# Interface mutations in a nanobody designed against a Polaribacter plasmid stabilization protein

The target is a plasmid stabilization protein from Polaribacter, or possibly one domain of it.

Target sequence: MRIVWNQNALDSLDKNINHLKKNWSTDVLVNFLDIVDEKVELLKTYPEMGIICEFKPIFRQLVITKHITLFYEVETDEIYLHLFWLNFSDSLELQMLLS

Starting nanobody (VHH): QVQLQESGGGLVQPGGSLRLSCAASGSISSFYRMGWYRQPPGKQREWVATILRQESKLYADSVKGRFAISRDNAKNTVYLQMNDLKPEDTAVYYCNAGFFRGGSWGQGTQVTVSS

The predicted pose of the binder on its target:
């Protein structure tokens, strides 16, 4: 399976990195990047490891940390990363970003 | 599949400088992050520096102000400039690239800082 990073996934990842830089130690940030790398690699082998997103079932959601969830889509030969979401943020904004 | 090859290690006296290079077999502009790790003798591998796709640069506290990470996309190469080297910087240094080949690692280059 190939991983395809869409622009919203890249932008939201950057936003979460900036949040972690501002509010947490560098060690927490580097550990988060290591977890993203590990879980995205696992998706190549286990594309359905994330649970189905209730309000938009074409997407799956995978917990990266207790604070950040990845929303992604599985196609025939590709996995599309759509959004890194800070958990417990505005749920209306989440639904609009995934529409 | 991207292959990574480190070079530029060697023996240097305390206070000296070295520049490490990490040459990639493919485009580095598509990686979200590239970075340097090191393994001191008898110790676990530890993080040193990271460069992100938007040129954001992160450093371990132990090297901040002394080391500088950079990249040259035209040459598909990431650099680690190491200044004011100390005996505790002695290690095998590894290059890593993430998010496309998850944990893609070079073979390492030895840096020894000794009087």
């Amino acid at each position: 399976m190939r991983i395809v990073w869409n622009q919203n996934a890249l932008d939201s990842l950057d936003k979460n990195i900036n949040h972690l830089k501002k509010n947490w130690s560098t060690d927490v940030l580097v550990n988060f990047l290591d977890i993203v790398d590990e879980k995205v690699e696992l998706l190549k082998t286990y594309p359905e490891m994330g649970i189905i997103c209730e309000f938009k079932p074409i997407f799956r959601q995978l917990v990266i940390t207790k604070h950040i969830t990845l929303f992604y889509e599985v196609e025939t030969d590709e996995i599309y990363l759509h959004l890194f979401w800070l958990n417990f943020s505005d749920s209306l904004e989440l639904q609009m970003l995934l529409s | 599949q991207v292959q990574l090859q480190e070079s530029g290690g060697g023996l240097v006296q305390p206070g000296g400088s070295l520049r490490l290079s990490c040459a990639a077999s493919g485009s580095i502009s598509s990686f979200y992050r590239m970075g340097w790790y090191r393994q001191p003798p008898g110790k676990q591998r530890e993080w040193v520096a990271t460069i992100l796709r938007q040129e954001s640069k992160l450093y371990a506290d132990s090297v901040k102000g002394r080391f500088a990470i950079s990249r040259d996309n035209a040459k598909n190469t990431v650099y680690l400039q190491m200044n004011d080297l100390k005996p505790e910087d002695t290690a095998v240094y590894y290059c890593n690239a993430g998010f496309f080949r998850g944990g893609s690692w070079g073979q390492g280059t030895q840096v020894t800082v000794s009087s």

The site is mostly helical, spanning target residues Gln7 to Glu41, with Trp5 contributed by a strand. It combines hydrophobic residues (Leu10, Leu13, Ile17, Leu29, Val30, Leu33) with acidic ones (Asp11, Asp14, Asp34, Asp37). Numbering is sequential along each chain and follows no antibody scheme.

All structures and binding outcomes described here are computational predictions, not measurements. Each variant is made from the best design so far, the incumbent, and compared with it. Mutations are always in the nanobody.

## Leu52Ile

With Leu52Ile in place, the target is predicted to be engaged about as well as by the starting design. Leucine and its isomer both rest against target Ile17 from CDR2, so this hydrophobic contact appears to tolerate a change in branching. The starting design remains the incumbent.

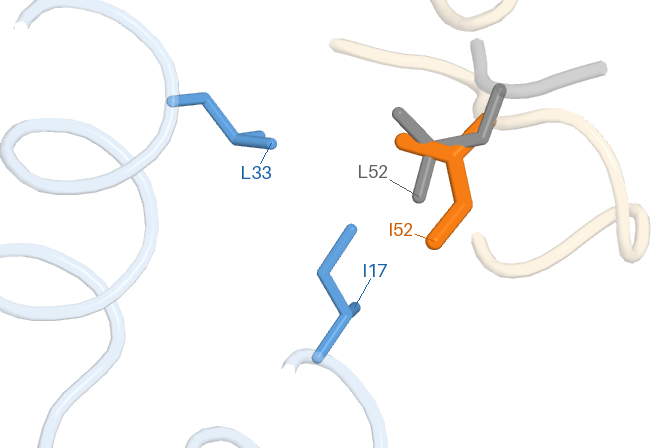
Leu52Ile near target Ile17 and Leu33, with the old side chain in gray, the new one in orange and target residues in blue. Each close-up shows one of several predicted models, with close polar atoms joined by dashes; a bond that most other predictions lack is treated as absent in the text.

## Ser56Thr

For Ser56Thr, the predicted consequence is a gain in complex formation. Threonine preserves this CDR2 position's hydrogen bond to target Lys21. Nearby, nanobody Leu52 reaches target Leu33, and nanobody Gln54 meets target Asp14 and hydrogen-bonds to Asn18. In CDR3, Phe99 gives up contacts with target Leu33, Val36 and Asp37. The added methyl group may help CDR2 settle against the helix. This variant becomes the incumbent.

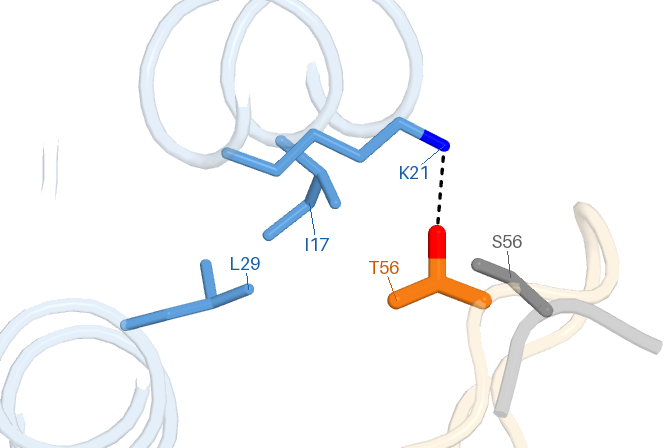
Ser56Thr with target Ile17, Lys21 and Leu29.

## Arg53Gln and Arg101Ser

The model output for Arg53Gln with Arg101Ser is severely impaired binding. In CDR2, Arg53 lies against target Leu10 and forms salt bridges with Asp11 and Asp14, while Arg101 in CDR3 contacts target Glu41. Neither replacement holds a stable contact, and the recent gains at nanobody Leu52 and Gln54 disappear. Removing two positive charges opposite an acidic surface may be costly, but the effects cannot be separated. Both mutations are discarded.

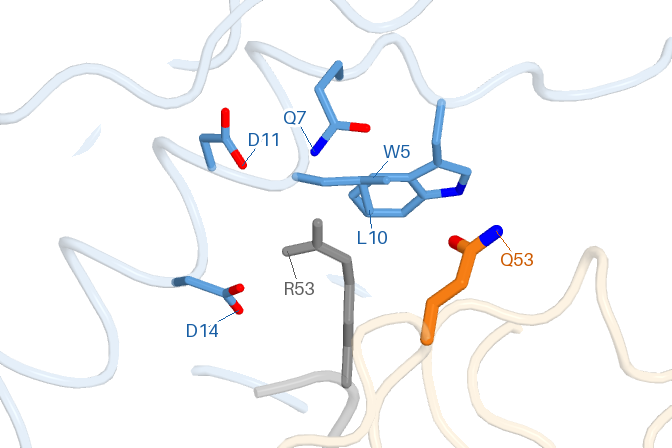
Arg53Gln with target Leu10, Asp11 and Asp14.

## Leu52His

Owing to Leu52His, the complex is predicted to weaken sharply. Leucine sits against target Ile17 and Leu33, whereas the histidine variant yields no reliable binding geometry. A rigid, polar ring is probably a poor match for these aliphatic side chains. Leucine is retained.

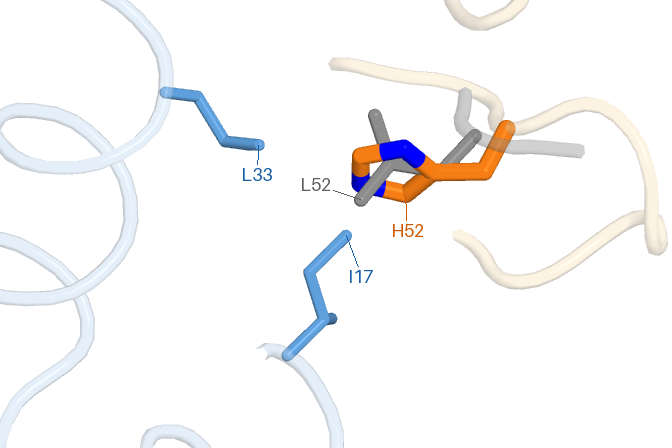
Leu52His with target Ile17 and Leu33.

## Gln54Glu

With Gln54Glu in place, predicted engagement is poorer than the incumbent's. The CDR2 glutamine contacts target Asp14 and hydrogen-bonds to Asn18, while glutamate instead forms a salt bridge with target Lys21. Nanobody Thr56 and Phe99 gain packing against target Lys21 and Val36, respectively. These additions evidently do not compensate, perhaps because a negative charge is unwelcome near Asp14. The mutation is dropped.

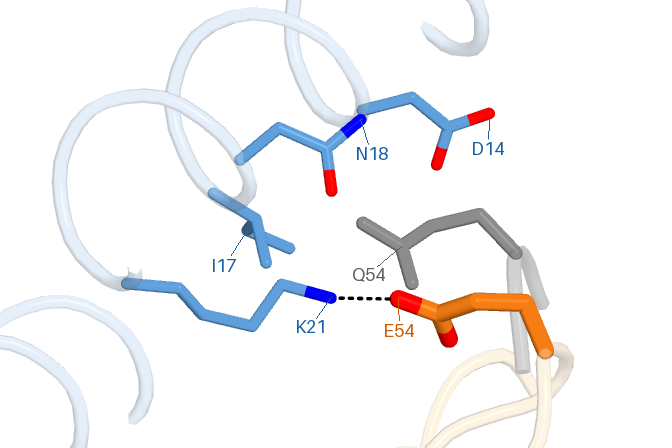
Gln54Glu with target Asp14, Asn18 and Lys21.

## Phe100Tyr

Phe100Tyr makes essentially no difference to predicted complex formation. The backbone of Phe100 in CDR3 hydrogen-bonds to target Asp37, whereas tyrosine has no persistent contact, and nanobody Tyr32 loses its packing against target Asp14. The aromatic side chain at position 100 seems to contribute little. The incumbent stands.

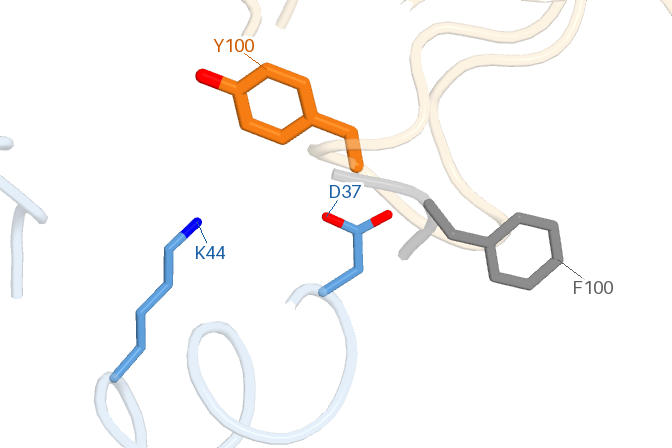
Phe100Tyr with target Asp37 and Lys44.

## Tyr32Arg and Tyr59Arg

For Tyr32Arg with Tyr59Arg, the model indicates greatly impaired binding. Tyr32 in CDR1 lies against target Leu10, Leu13, Asp14 and Ile17 and hydrogen-bonds to Asp14, while Tyr59 in CDR2 only grazes target Thr26. The double mutant cannot be placed on the target with confidence. Putting a charge where a ring covers hydrophobic residues is the likelier cause, although neither mutation is tested alone. Both tyrosines stay.

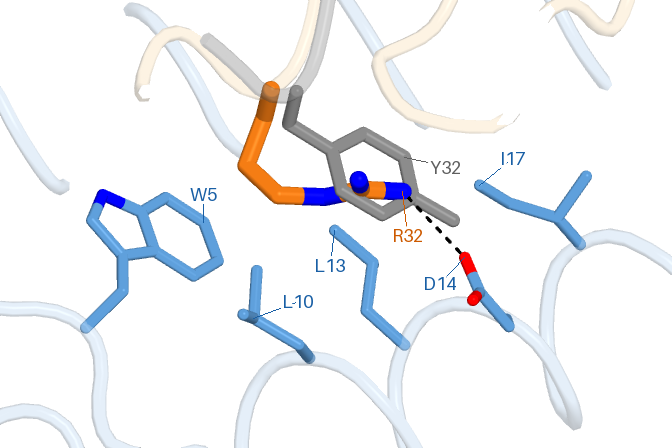
Tyr32Arg with target Leu10, Leu13, Asp14 and Ile17.

## Arg53Ala

As a result of Arg53Ala, the complex is predicted to strengthen. Alanine forfeits the salt bridges to target Asp11 and Asp14, but keeps the contact with Leu10 and hydrogen-bonds to Asp14 through its backbone. The nanobody also shifts on the target. Its Tyr32 leaves target Asp14, packs against Trp5, and hydrogen-bonds to Asp37 and the Leu33 backbone, while its Gln54 loses the bond to target Asn18.

A small side chain may let the CDR2 backbone approach the helix more closely. The salt bridges are thus dispensable, and their loss alone is unlikely to explain the earlier Arg53Gln and Arg101Ser result. This variant becomes the incumbent.

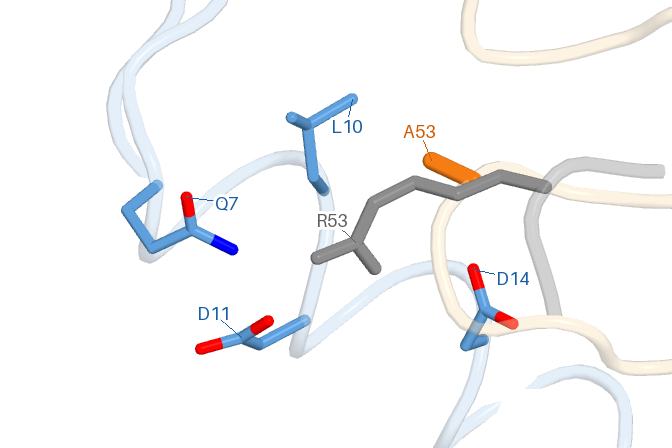
Arg53Ala with target Leu10, Asp11 and Asp14.

## Thr56Val and Phe100Gly

With Thr56Val and Phe100Gly in place, the target is predicted to be engaged about as well as by the incumbent. Valine keeps the backbone bond to target Asp14 and packs against Asp14 and Asn18, but lacks threonine's side-chain hydrogen bonds to them and its contact with Ile17. Phe100 has no stable contact in this pose, whereas the glycine backbone bonds to target Asp37. Nanobody Arg33 gains a bond to the target Leu33 backbone, and Arg101 loses a salt bridge with target Glu38. Gains and losses may cancel, and the pair is not adopted.

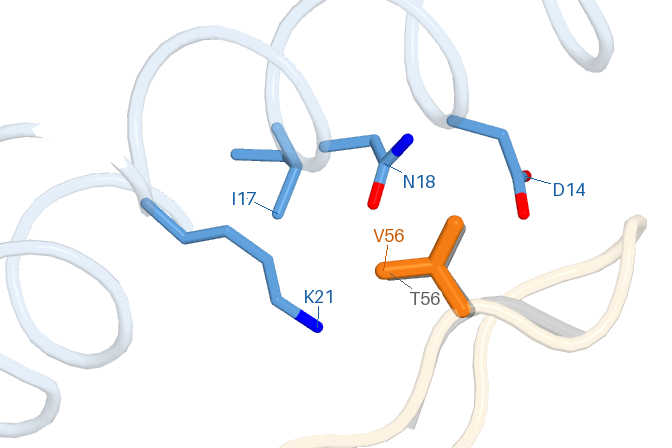
Thr56Val with target Asp14, Ile17 and Asn18.

## Leu52Glu

The predicted consequence of Leu52Glu is a large loss in complex formation. Leucine now touches target Asp14 as well as Ile17 and Leu33, and with glutamate no dependable pose emerges. A carboxylate here would probably be both partly buried against hydrophobic residues and repelled by Asp14. Leucine is kept.

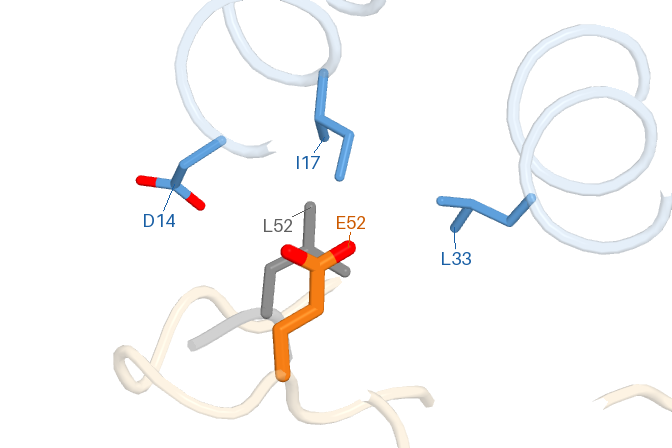
Leu52Glu with target Asp14, Ile17 and Leu33.

## Glu55Gly

Modelled binding for Glu55Gly is essentially unaltered. Both residues hydrogen-bond to target Asp14 through the CDR2 backbone, which suggests that the side chain is largely incidental. Nanobody Ala53 loses its own backbone bond to that aspartate without evident cost. The incumbent is unchanged.

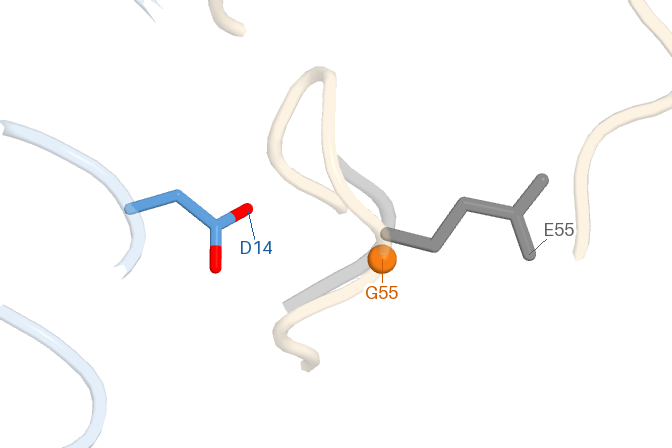
Glu55Gly with target Asp14.

## Thr50Ser

Owing to Thr50Ser, the complex is expected to weaken. Threonine in CDR2 only brushes target Leu33, and serine makes no lasting contact. Nanobody Tyr32 also changes partners, gaining target Leu10 and Ile17 while losing its contacts with Asp37 and its bond to the Leu33 backbone. The threonine methyl group may help support the arrangement that holds Tyr32 in place. Threonine is retained.

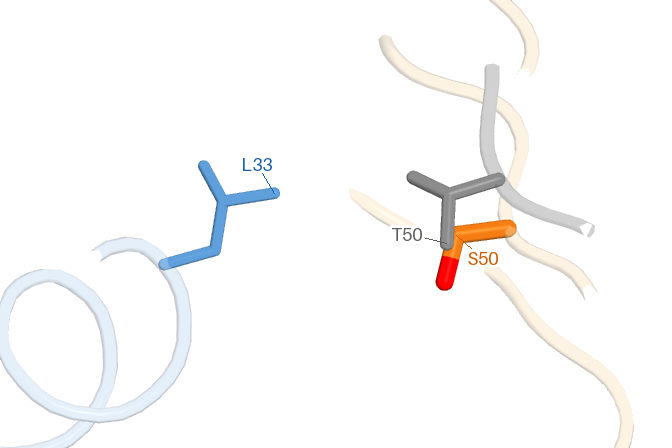
Thr50Ser with target Leu33.

## Phe99Gln and Phe100Gly

With Phe99Gln and Phe100Gly in place, predicted engagement is better than the incumbent's. Phe99 packs against target Asp37, whereas glutamine only skims Trp5, Asp37 and Glu41. Glycine again supplies a backbone bond to Asp37 that Phe100 lacks. In CDR2, Leu52 loses target Leu33, Ala53 its backbone bond to target Asp14, and Thr56 its bond to target Asn18.

The contacts do not readily explain the improvement, though a less bulky, more polar CDR3 may suit this acidic edge. Neither mutation can be credited alone, and Phe100Gly brings no net gain when paired with Thr56Val. The double mutant becomes the incumbent.

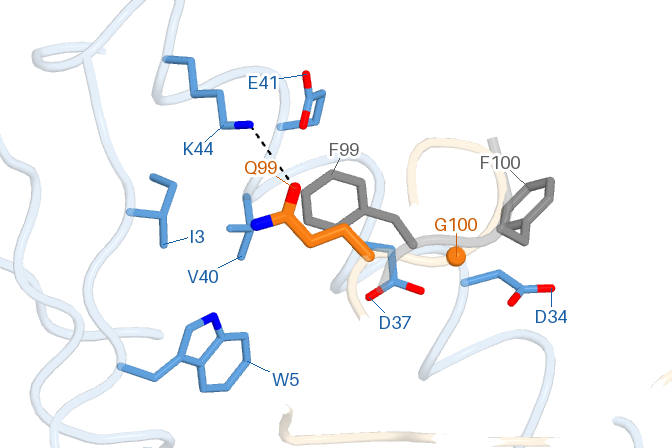
Phe99Gln and Phe100Gly with target Trp5, Asp37 and Glu41.

## Leu52Arg

For Leu52Arg, the predicted result is a large loss in complex formation. Leucine contacts target Asp14 and Ile17, while the arginine variant finds no convincing position on the target. Although arginine could in principle pair with Asp14, it fares as poorly as histidine and glutamate. Together with the tolerated isoleucine, this points to a need for a compact hydrophobic side chain. Leucine stays.

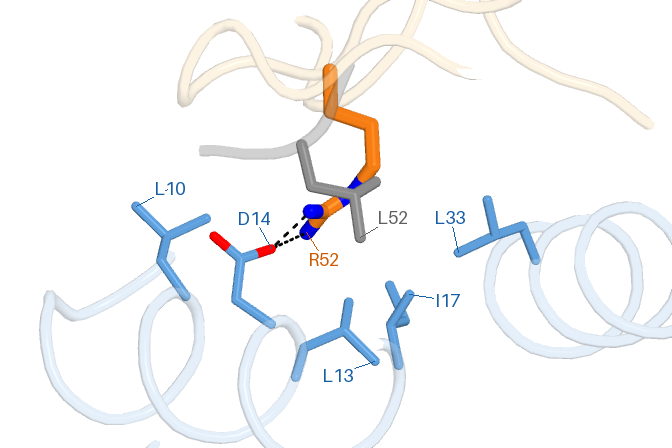
Leu52Arg with target Asp14, Ile17 and Leu33.

## Gln54Ala

The model reports essentially unaltered binding for Gln54Ala. Alanine loses glutamine's hydrogen bond and packing with target Asp11, but preserves the packing and backbone bond with Asp14. In this pose the amide appears dispensable, consistent with the earlier glutamate penalty arising from its charge. The incumbent keeps glutamine.

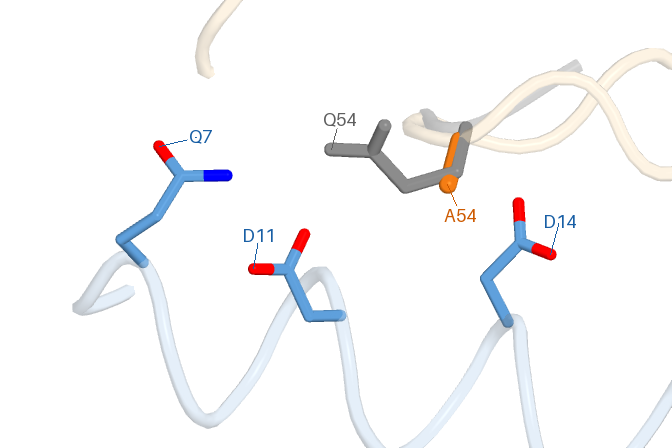
Gln54Ala with target Gln7, Asp11 and Asp14.

## Arg33Tyr and Thr56Asn

Owing to Arg33Tyr with Thr56Asn, the complex is predicted to weaken greatly. Arg33 in CDR1 forms salt bridges with target Asp34 and Asp37, and both packs against Leu33 and bonds to its backbone. Tyrosine offers only packing, against Leu33 and Asp37. Asparagine at position 56 exchanges threonine's bonds to target Asp14 for bonds to Asn18 and Lys21, and touches Ile17.

Nanobody Leu52 moves from target Asp14 toward Leu33, Gln54 loses packing with target Asp11, and Glu55 loses its backbone bond to Asp14. Disruption of either aspartate-rich region could account for the decline, and neither mutation is carried forward.

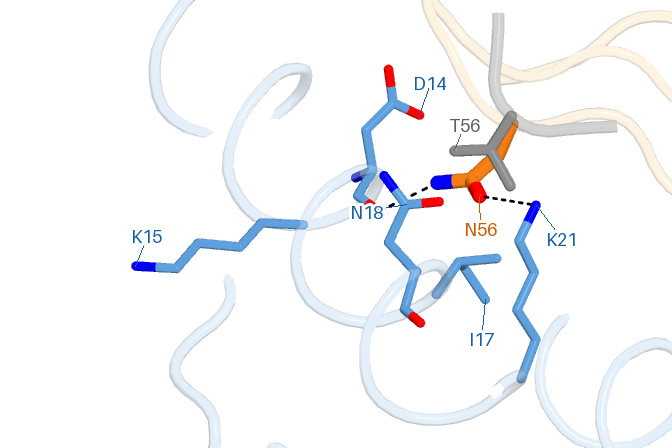
Thr56Asn with target Asp14, Ile17, Asn18 and Lys21.

## Final design and target preferences

The best design carries Arg53Ala, Ser56Thr, Phe99Gln and Phe100Gly. It is predicted to bind far better than the starting nanobody, with moderate confidence in the modelled interface.

Final sequence: QVQLQESGGGLVQPGGSLRLSCAASGSISSFYRMGWYRQPPGKQREWVATILAQETKLYADSVKGRFAISRDNAKNTVYLQMNDLKPEDTAVYYCNAGQGRGGSWGQGTQVTVSS

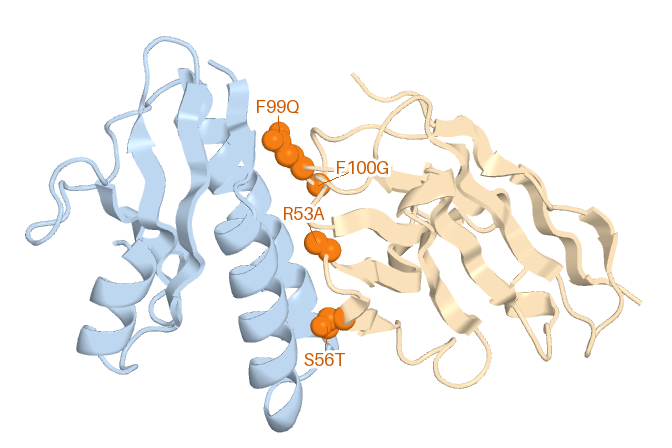
The final complex, with the target in pale blue, the nanobody in pale orange and side chains that differ from the start as orange spheres.

The predictions favor a binder that covers the target's hydrophobic residues while hydrogen-bonding to the neighboring aspartates. In CDR1, Tyr32 contacts target Trp5 and Leu13 and bonds to Asp37 and the Leu33 backbone, while Arg33 pairs with target Asp34 and Asp37. Both appear worth preserving, although each is replaced only in a double mutant. Nanobody Trp47 and Leu58, which are never varied, cover target Thr26 and Val30, and Ile17 and Leu29, respectively.

In CDR2, the predictions favor leucine or isoleucine at position 52 against target Ile17, alanine at 53, and threonine over serine at 50 and 56. Positions 54 to 56 hold target Asp14 largely through the backbone, and either 54 or 55 tolerates a small residue. In CDR3, glutamine and glycine together are preferred to the phenylalanine pair beside target Asp37. The changes to avoid are a polar or charged residue at 52, a negative charge at 54, and probably the loss of the CDR1 tyrosine or arginine.